Q: The target is a winged helix-turn-helix domain from Prevotella: MVEKKNVTKTTTKRTATKKACVKKAPVKVDLSSENVGFKAGDVYNALVAENRGLAVSEIAKTANISIEEAYLGIGWLLKEGKINSEDEKLVLA

The starting minibinder is: SALLSPEDRRILRRLWRKYYGKAYKNEDLERFKGSPVFRRLKREIKGLKSRALAEQFVQQLRIVSSSDSEKSRILRAIADDLQAVVEAN

The predicted pose of the binder on its target:
């Protein structure tokens, strides 16, 4: 049975109309160690997949996680010694 | 590749959310390793669609657990036991 994605069907027309400027309440990130630890795995896997140093924004994009989540995972991996910082990029240790 | 498909990532995340915190709740590691919770985790690992996905769960435990903390020691010990399950399967 095909899993139904609620998104695939709805785009009523879209004109992009109201682009709210910016500010919005900050996205709430789940700060539990279970979630942050999973995001650390996401960060690690992104670095393995690209096999080069990545800036934080590149990590977030490759892993498909937010910038905030990328920083949390990076902090975890730095503490564990799995990555290093070089020239404003993160590299596998 | 090291990046998981969206479906595989959802499967791993579900297992992670279900079991990650339970490893620490026991008074000691040996009690956890004999528990119904760990037996169910082993069964779910054996039931994953591929050995590679099971190995990715074990790798996730190791990625987060290199330090000398008690939490890291427990996670690594669990990873070792699960690796043995994966290899025997």
């Amino acid at each position: 049975m095909v899993e139904k994605k609620n998104v695939t069907k709805t785009t009523t027309k879209r004109t992009a109309t109201k682009k709210a400027c910016v500010k919005k309440a900050p996205v709430k990130v789940d700060l539990s160690s279970e979630n942050v630890g999973f995001k650390a795995g996401d960060v690690y896997n992104a670095l393995v997949a690209e096999n080069r140093g990545l800036a934080v924004s590149e990590i977030a994009k490759t892993a498909n996680i937010s910038i905030e989540e990328a920083y949390l995972g990076i902090g975890w991996l730095l503490k564990e010694g799995k990555i290093n910082s070089e020239d404003e990029k993160l590299v596998l240790a | 590749s090291a990046l998981l498909s969206p479906e595989d990532r959802r499967i791993l995340r579900r297992l992670w959310r279900k079991y990650y915190g339970k490893a620490y709740k026991n008074e000691d590691l040996e009690r956890f390793k004999g528990s119904p919770v760990f037996r169910r985790l082993k069964r779910e690992i054996k039931g994953l669609k591929s050995r590679a996905l099971a190995e990715q769960f074990v790798q996730q435990l190791r990625i987060v657990s290199s330090s000398d903390s008690e939490k890291s020691r427990i996670l690594r010990a669990i990873a070792d036991d699960l690796q043995a399950v994966v290899e025997a399967n």

A: Every structure and binding outcome here is a computed prediction, with nothing measured.

Q: The binder's W16 lies against target E34 and F38 and hydrogen-bonds to the E34 backbone. Hypothetically, would W16F make binding worse or better?

A: Much worse, by prediction. Phenylalanine keeps both neighbours and adds target G37, while binder Y20 reaches target W76. But it lacks tryptophan's ring NH, and losing that backbone hydrogen bond is a likely cost.

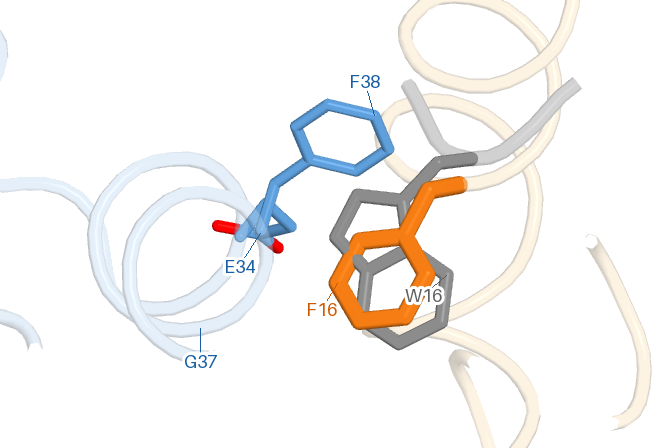
W16F beside target E34, G37 and F38, with the old side chain gray, the new one orange and target residues blue. In every panel, a dashed line is a polar contact in that particular model; the text counts only contacts that most of the models share.

Q: Binder Y24 in helix 1 and E30 in helix 2 make no steady target contact. Does Y24E/E30A hurt predicted binding?

A: No, it helps, and this mutant becomes the best design so far. E24 hydrogen-bonds to target S33, A30 makes no contact, and binder Q60 stops resting against target F38. A carboxylate suits a serine hydroxyl, though the two mutations' contributions can't be separated.

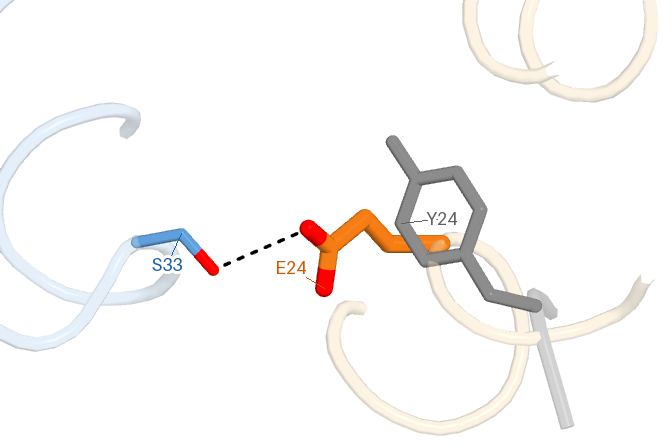
Y24E near target S33, with the two binders superposed.

Q: In binder helix 4, Q60 hydrogen-bonds to the target's G37 backbone, and I63 sits against target G41 and Y44. Should I expect Q60V/I63D to boost binding?

A: No, expect a steep decline, with no reliable binding arrangement. Aspartate would put a charge against a largely nonpolar patch, and both new residues favor helices less. Either could be responsible.

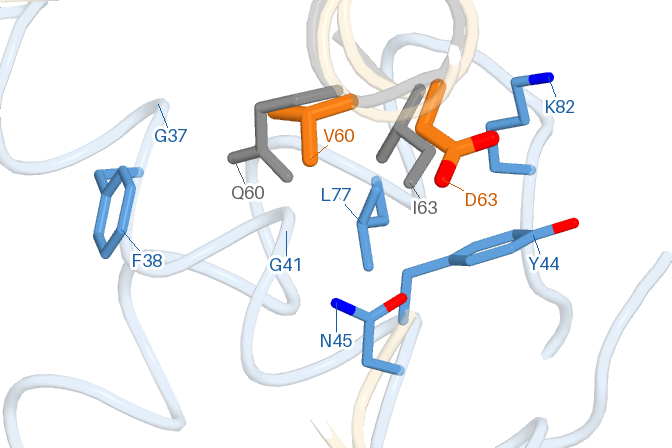
Q60V/I63D overlaid on the earlier pose, near target G37, F38, G41, Y44 and L77.

Q: K71, in binder helix 5, has no steady target contact. Does the K71R mutant retain less predicted affinity than the best design so far?

A: No, it retains about the same, and is set aside. Arginine keeps the positive charge and likewise makes no lasting contact.

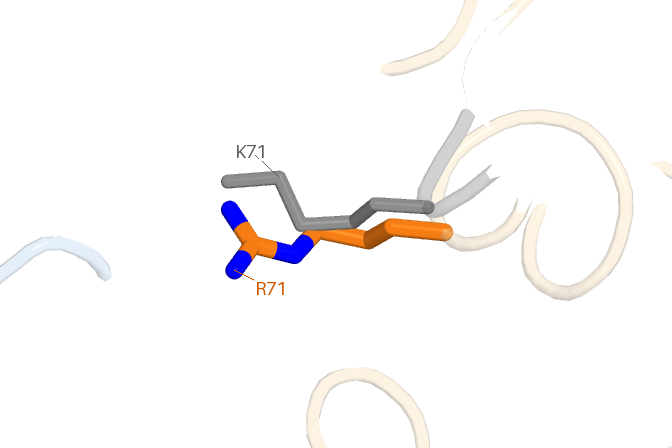
K71R, with no target residue close enough to draw.

Q: Binder Y20 rests on target E34, and the binder's loop residue S65 grazes target E80. Is Y20V/S65R predicted to be harmful or helpful to the complex?

A: Very harmful: the binder finds no convincing placement. Valine may be too short to replace the ring, or arginine may crowd the loop despite the nearby negative charge.

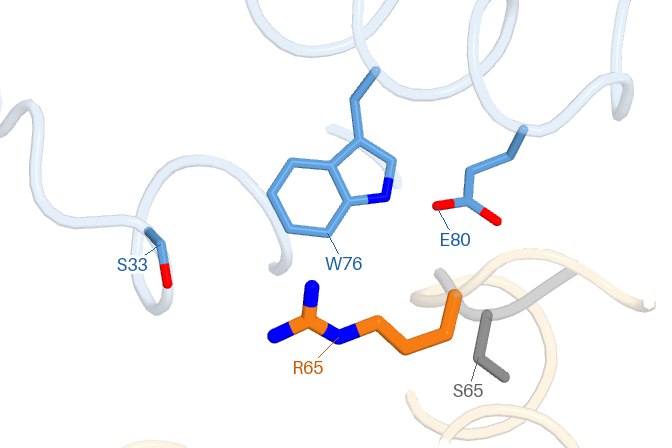
S65R with target S33, W76 and E80.

Q: Binder R9 and R13 flank target F38 and form salt bridges with target D42 and E34, respectively. R13 also hydrogen-bonds to target N35, and both lie near the target's positive K39. Hypothetically, would R9Q/R13W make binding worse or better?

A: Worse, in the prediction. Q9 hydrogen-bonds to D42, W13 lies against E34 and N35, and both still touch F38. The salt bridges and the N35 hydrogen bond are gone, which probably outweighs any relief from repulsion by K39.

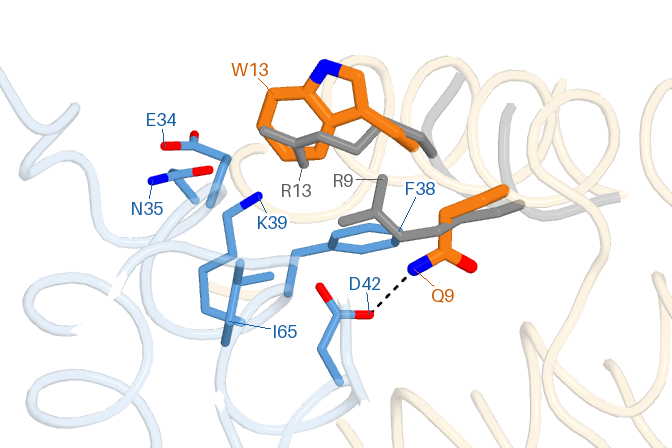
R9Q/R13W with target E34, N35, F38, K39, D42 and I65.

Q: A23, in binder helix 1, makes no steady target contact. Does A23M hurt predicted binding?

A: No, it helps, and it joins the best design so far. Methionine makes no steady contact either, but binder Y20 now leans on target S33. The effect may be indirect, through how this end of the helix settles.

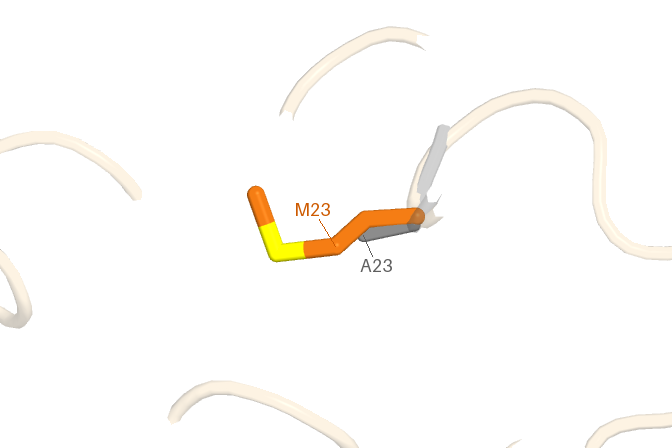
A23M, with no target residue near enough to show.

Q: Binder Q60 now hydrogen-bonds to the backbone of target G37 and F38. Should I expect Q60L to boost binding?

A: No, expect essentially no change, so Q60 stays. Leucine gives up those bonds and settles against F38. Nonpolar contact apparently compensates for them.

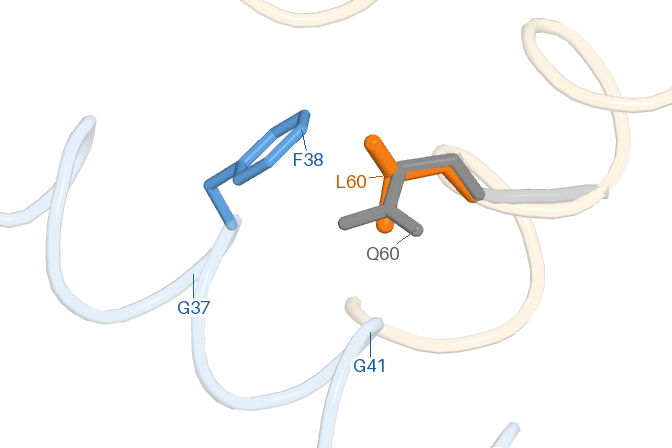
Q60L with target G37, F38 and G41.

Q: Neither E44, in binder helix 3, nor binder K71 steadily touches the target. Does E44D/K71R retain less predicted affinity than the best design so far?

A: No, it holds more, and both mutations are carried forward. Neither new residue contacts the target, and binder Q60 loses its bond to target G37, so the contacts don't explain the gain. K71R alone was neutral earlier, which tentatively points to E44D or the combination.

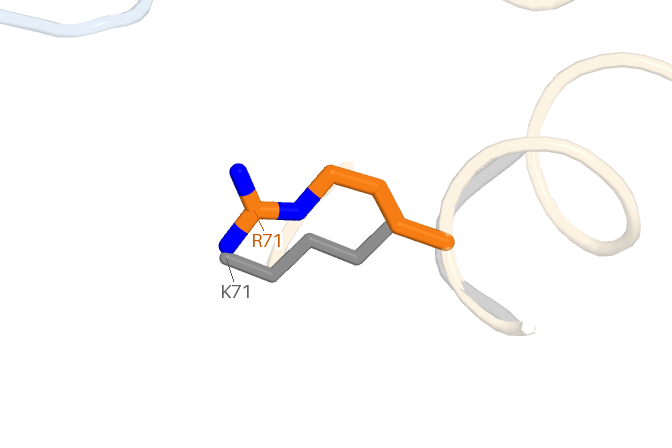
K71R, with no target residue within drawing range.

Q: Binder R9 touches target F38 and pairs with D42. Binder V64 nestles against target G37 and W76, with a backbone hydrogen bond to W76. Is R9L/V64A predicted to be harmful or helpful?

A: Severely harmful, leaving no trustworthy docked structure. Leucine cannot form the salt bridge, and alanine covers less nonpolar surface, so helices 1 and 4 may both lose their grip.

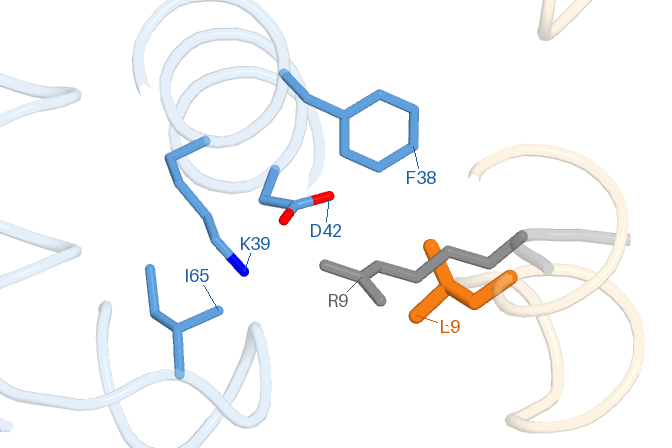
R9L with target F38, K39, D42 and I65.

Q: Binder I63 now rests on target Y44. Hypothetically, would I63M make binding worse or better?

A: Worse, as modelled. Methionine reaches further, touching target A40, G41 and L77 as well as Y44, and binder S66 gains a hydrogen bond to target E80. However, binder Q60 and V64 lose their hydrogen bonds to target F38 and W76, and S66 leaves target K82. The longer side chain may nudge helix 4 out of position.

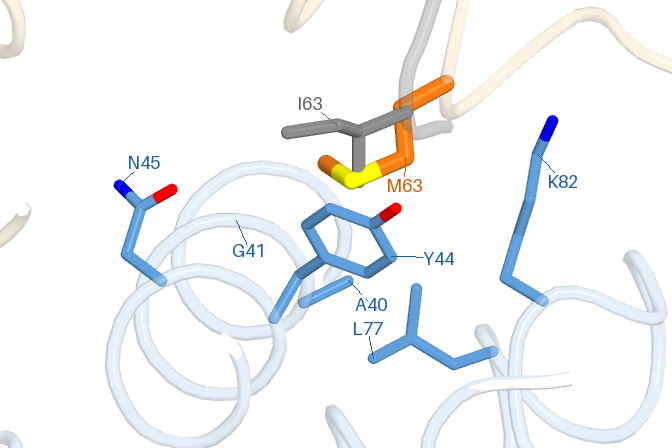
I63M with target A40, G41, Y44, N45, L77 and K82.

Q: Binder S1 only brushes target A49, while binder S67 touches target E80 and hydrogen-bonds to it through both backbone and side chain. Does S1R/S67R hurt predicted binding?

A: Yes, it hurts. R67 lies along target K79 and E80 and keeps the backbone bond, but loses serine's side-chain bond and forms no salt bridge. R1 makes no steady contact, and binder A2 lets go of target N45, V48 and A49. Either loss could matter, despite some new contacts nearby.

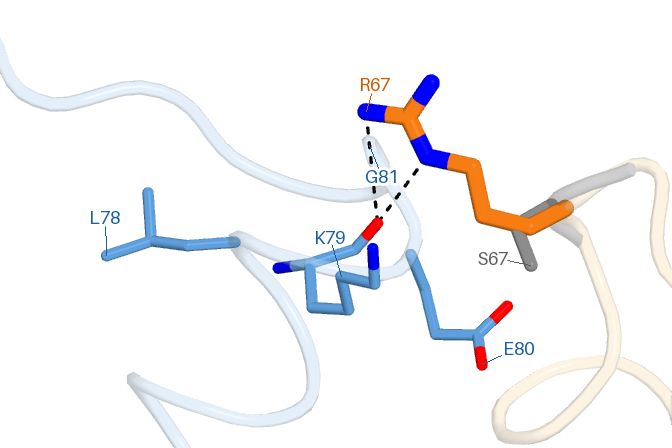
S67R with target L78, K79, E80 and G81.

Q: Binder W16 touches target E34 and F38 and bonds to the E34 backbone, while binder V64 meets target G37 and W76. Should I expect W16V/V64Y to boost binding?

A: No, expect about the same, and the mutant is not kept. V16 still touches E34 and F38. Y64 keeps G37 and W76 as neighbours, loses the backbone bond to W76, and now hydrogen-bonds to the E34 backbone. Tyrosine plausibly takes over tryptophan's job from the other helix. Elsewhere, contacts with target S33 are lost, while new ones form at target Y44 and N45.

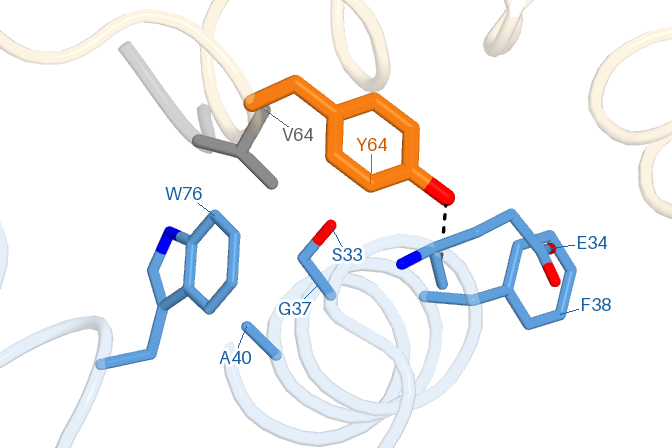
V64Y with target S33, E34, G37, F38, A40 and W76.

Q: L3, in the binder's opening loop, lies on target N45 and A49, and binder W16 holds target E34 and F38. Does L3P/W16L retain less predicted affinity than the best design so far?

A: Yes, far less. The binder adopts a different pose, where neither new residue steadily touches the target. Proline constrains the loop, and leucine cannot donate the side-chain hydrogen bond to E34, with no Y64 to substitute. Both may contribute.

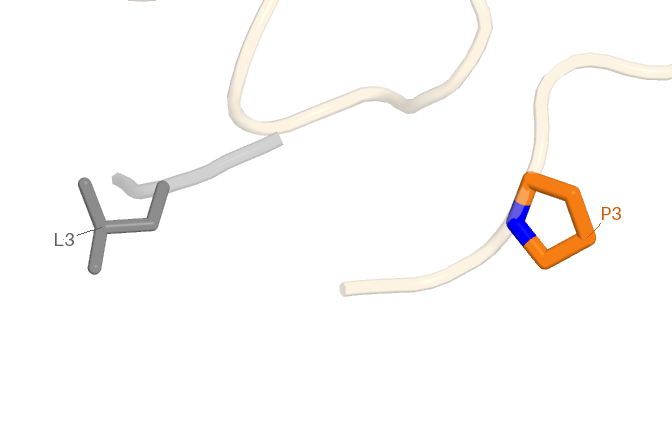
L3P with the two binders superposed and no target residue close enough to draw.

Q: Binder Y20 covers target S33 and E34, and binder I63 touches target Y44. Is Y20T/I63K predicted to be harmful or helpful?

A: Strongly harmful, and no dependable pose emerges. Threonine offers much less surface than tyrosine, and lysine brings charge to a nonpolar patch near target K82. Either is a plausible cause.

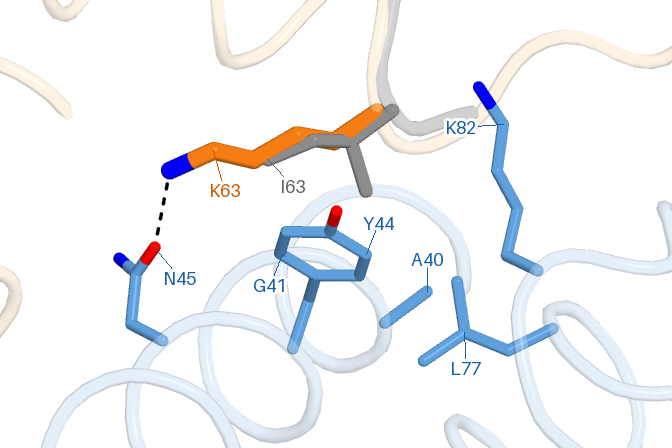
I63K with target A40, G41, Y44, N45, L77 and K82.

Q: Binder A2 tucks against target N45, V48 and A49, and binder Y20 against target S33 and E34. Hypothetically, would A2F/Y20H make binding worse or better?

A: Much worse, by prediction. H20 keeps tyrosine's neighbours, but F2 only skims N45, and some contacts around target F38 and E80 rearrange. Phenylalanine may be too bulky for alanine's spot, though histidine could share the blame.

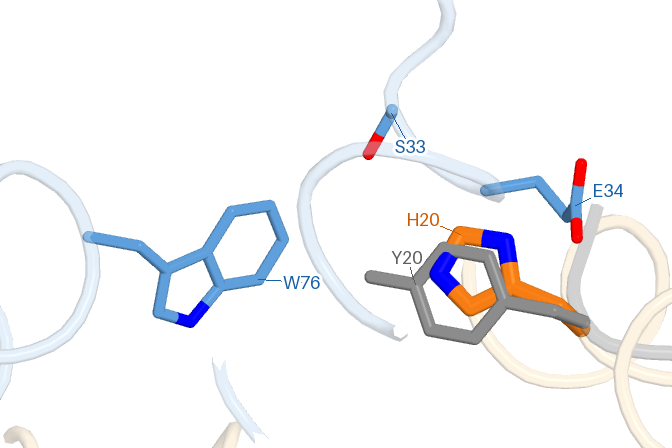
Y20H with target S33, E34 and W76.

Q: With those same contacts at binder A2 and Y20 as the starting point, does A2F/Y20L hurt predicted binding?

A: Yes, badly. The binder shifts to another pose, with neither F2 nor L20 in steady contact. Both A2F mutants also replace Y20, so the two positions' effects remain entangled.

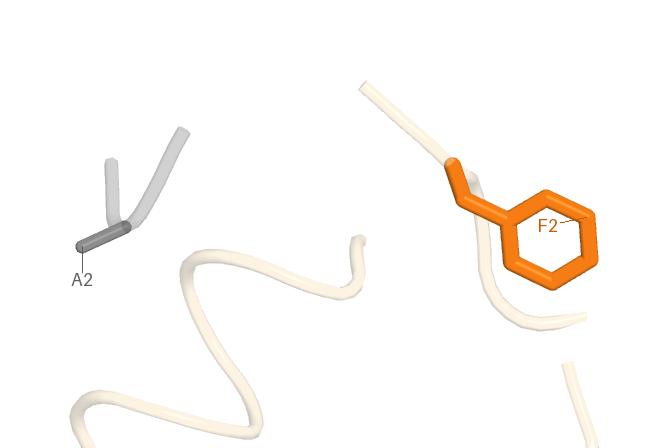
A2F with the two binders superposed and no target residue near enough to show.

Q: Which design comes out best overall?

A: The one carrying A23M/Y24E/E30A/E44D/K71R, which has a confidently modelled interface and is predicted to bind far better than the start: SALLSPEDRRILRRLWRKYYGKMEKNEDLARFKGSPVFRRLKRDIKGLKSRALAEQFVQQLRIVSSSDSERSRILRAIADDLQAVVEAN

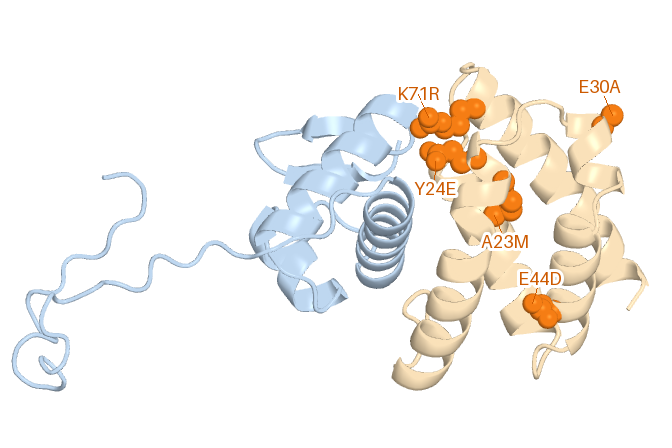
The final complex, with the target pale blue, the binder pale orange and the side chains that differ from the start as orange spheres.

Q: What does this target want from a binder?

A: The predictions favor a helix that surrounds target F38 with binder R9, L12, R13 and W16, with the arginines paired to target D42 and E34. The E34 backbone appears to want a hydrogen-bond donor, supplied by W16 or, in the W16V mutant, by Y64. Further along, they favor tyrosine at binder position 20 and glutamate at 24, beside target S33.

On helix 4, position 60 accepts glutamine or leucine, isoleucine at 63 suits target Y44, and valine at 64 fits against target G37 and W76. Binder S66, S67 and S72 supply hydrogen bonds to target E80, while small A2 and nonpolar L3 cover target N45 and A49. Of the retained mutations, only E24 steadily touches the target, so positions outside the interface are also worth varying.

The predictions argue against methionine at 63 and against phenylalanine alone at 16. Less certainly, since these come from paired mutations, they disfavor charge at 63, bulk at 2, proline at 3, arginine in the serine loop, shrinking Y20 and giving up the salt bridges.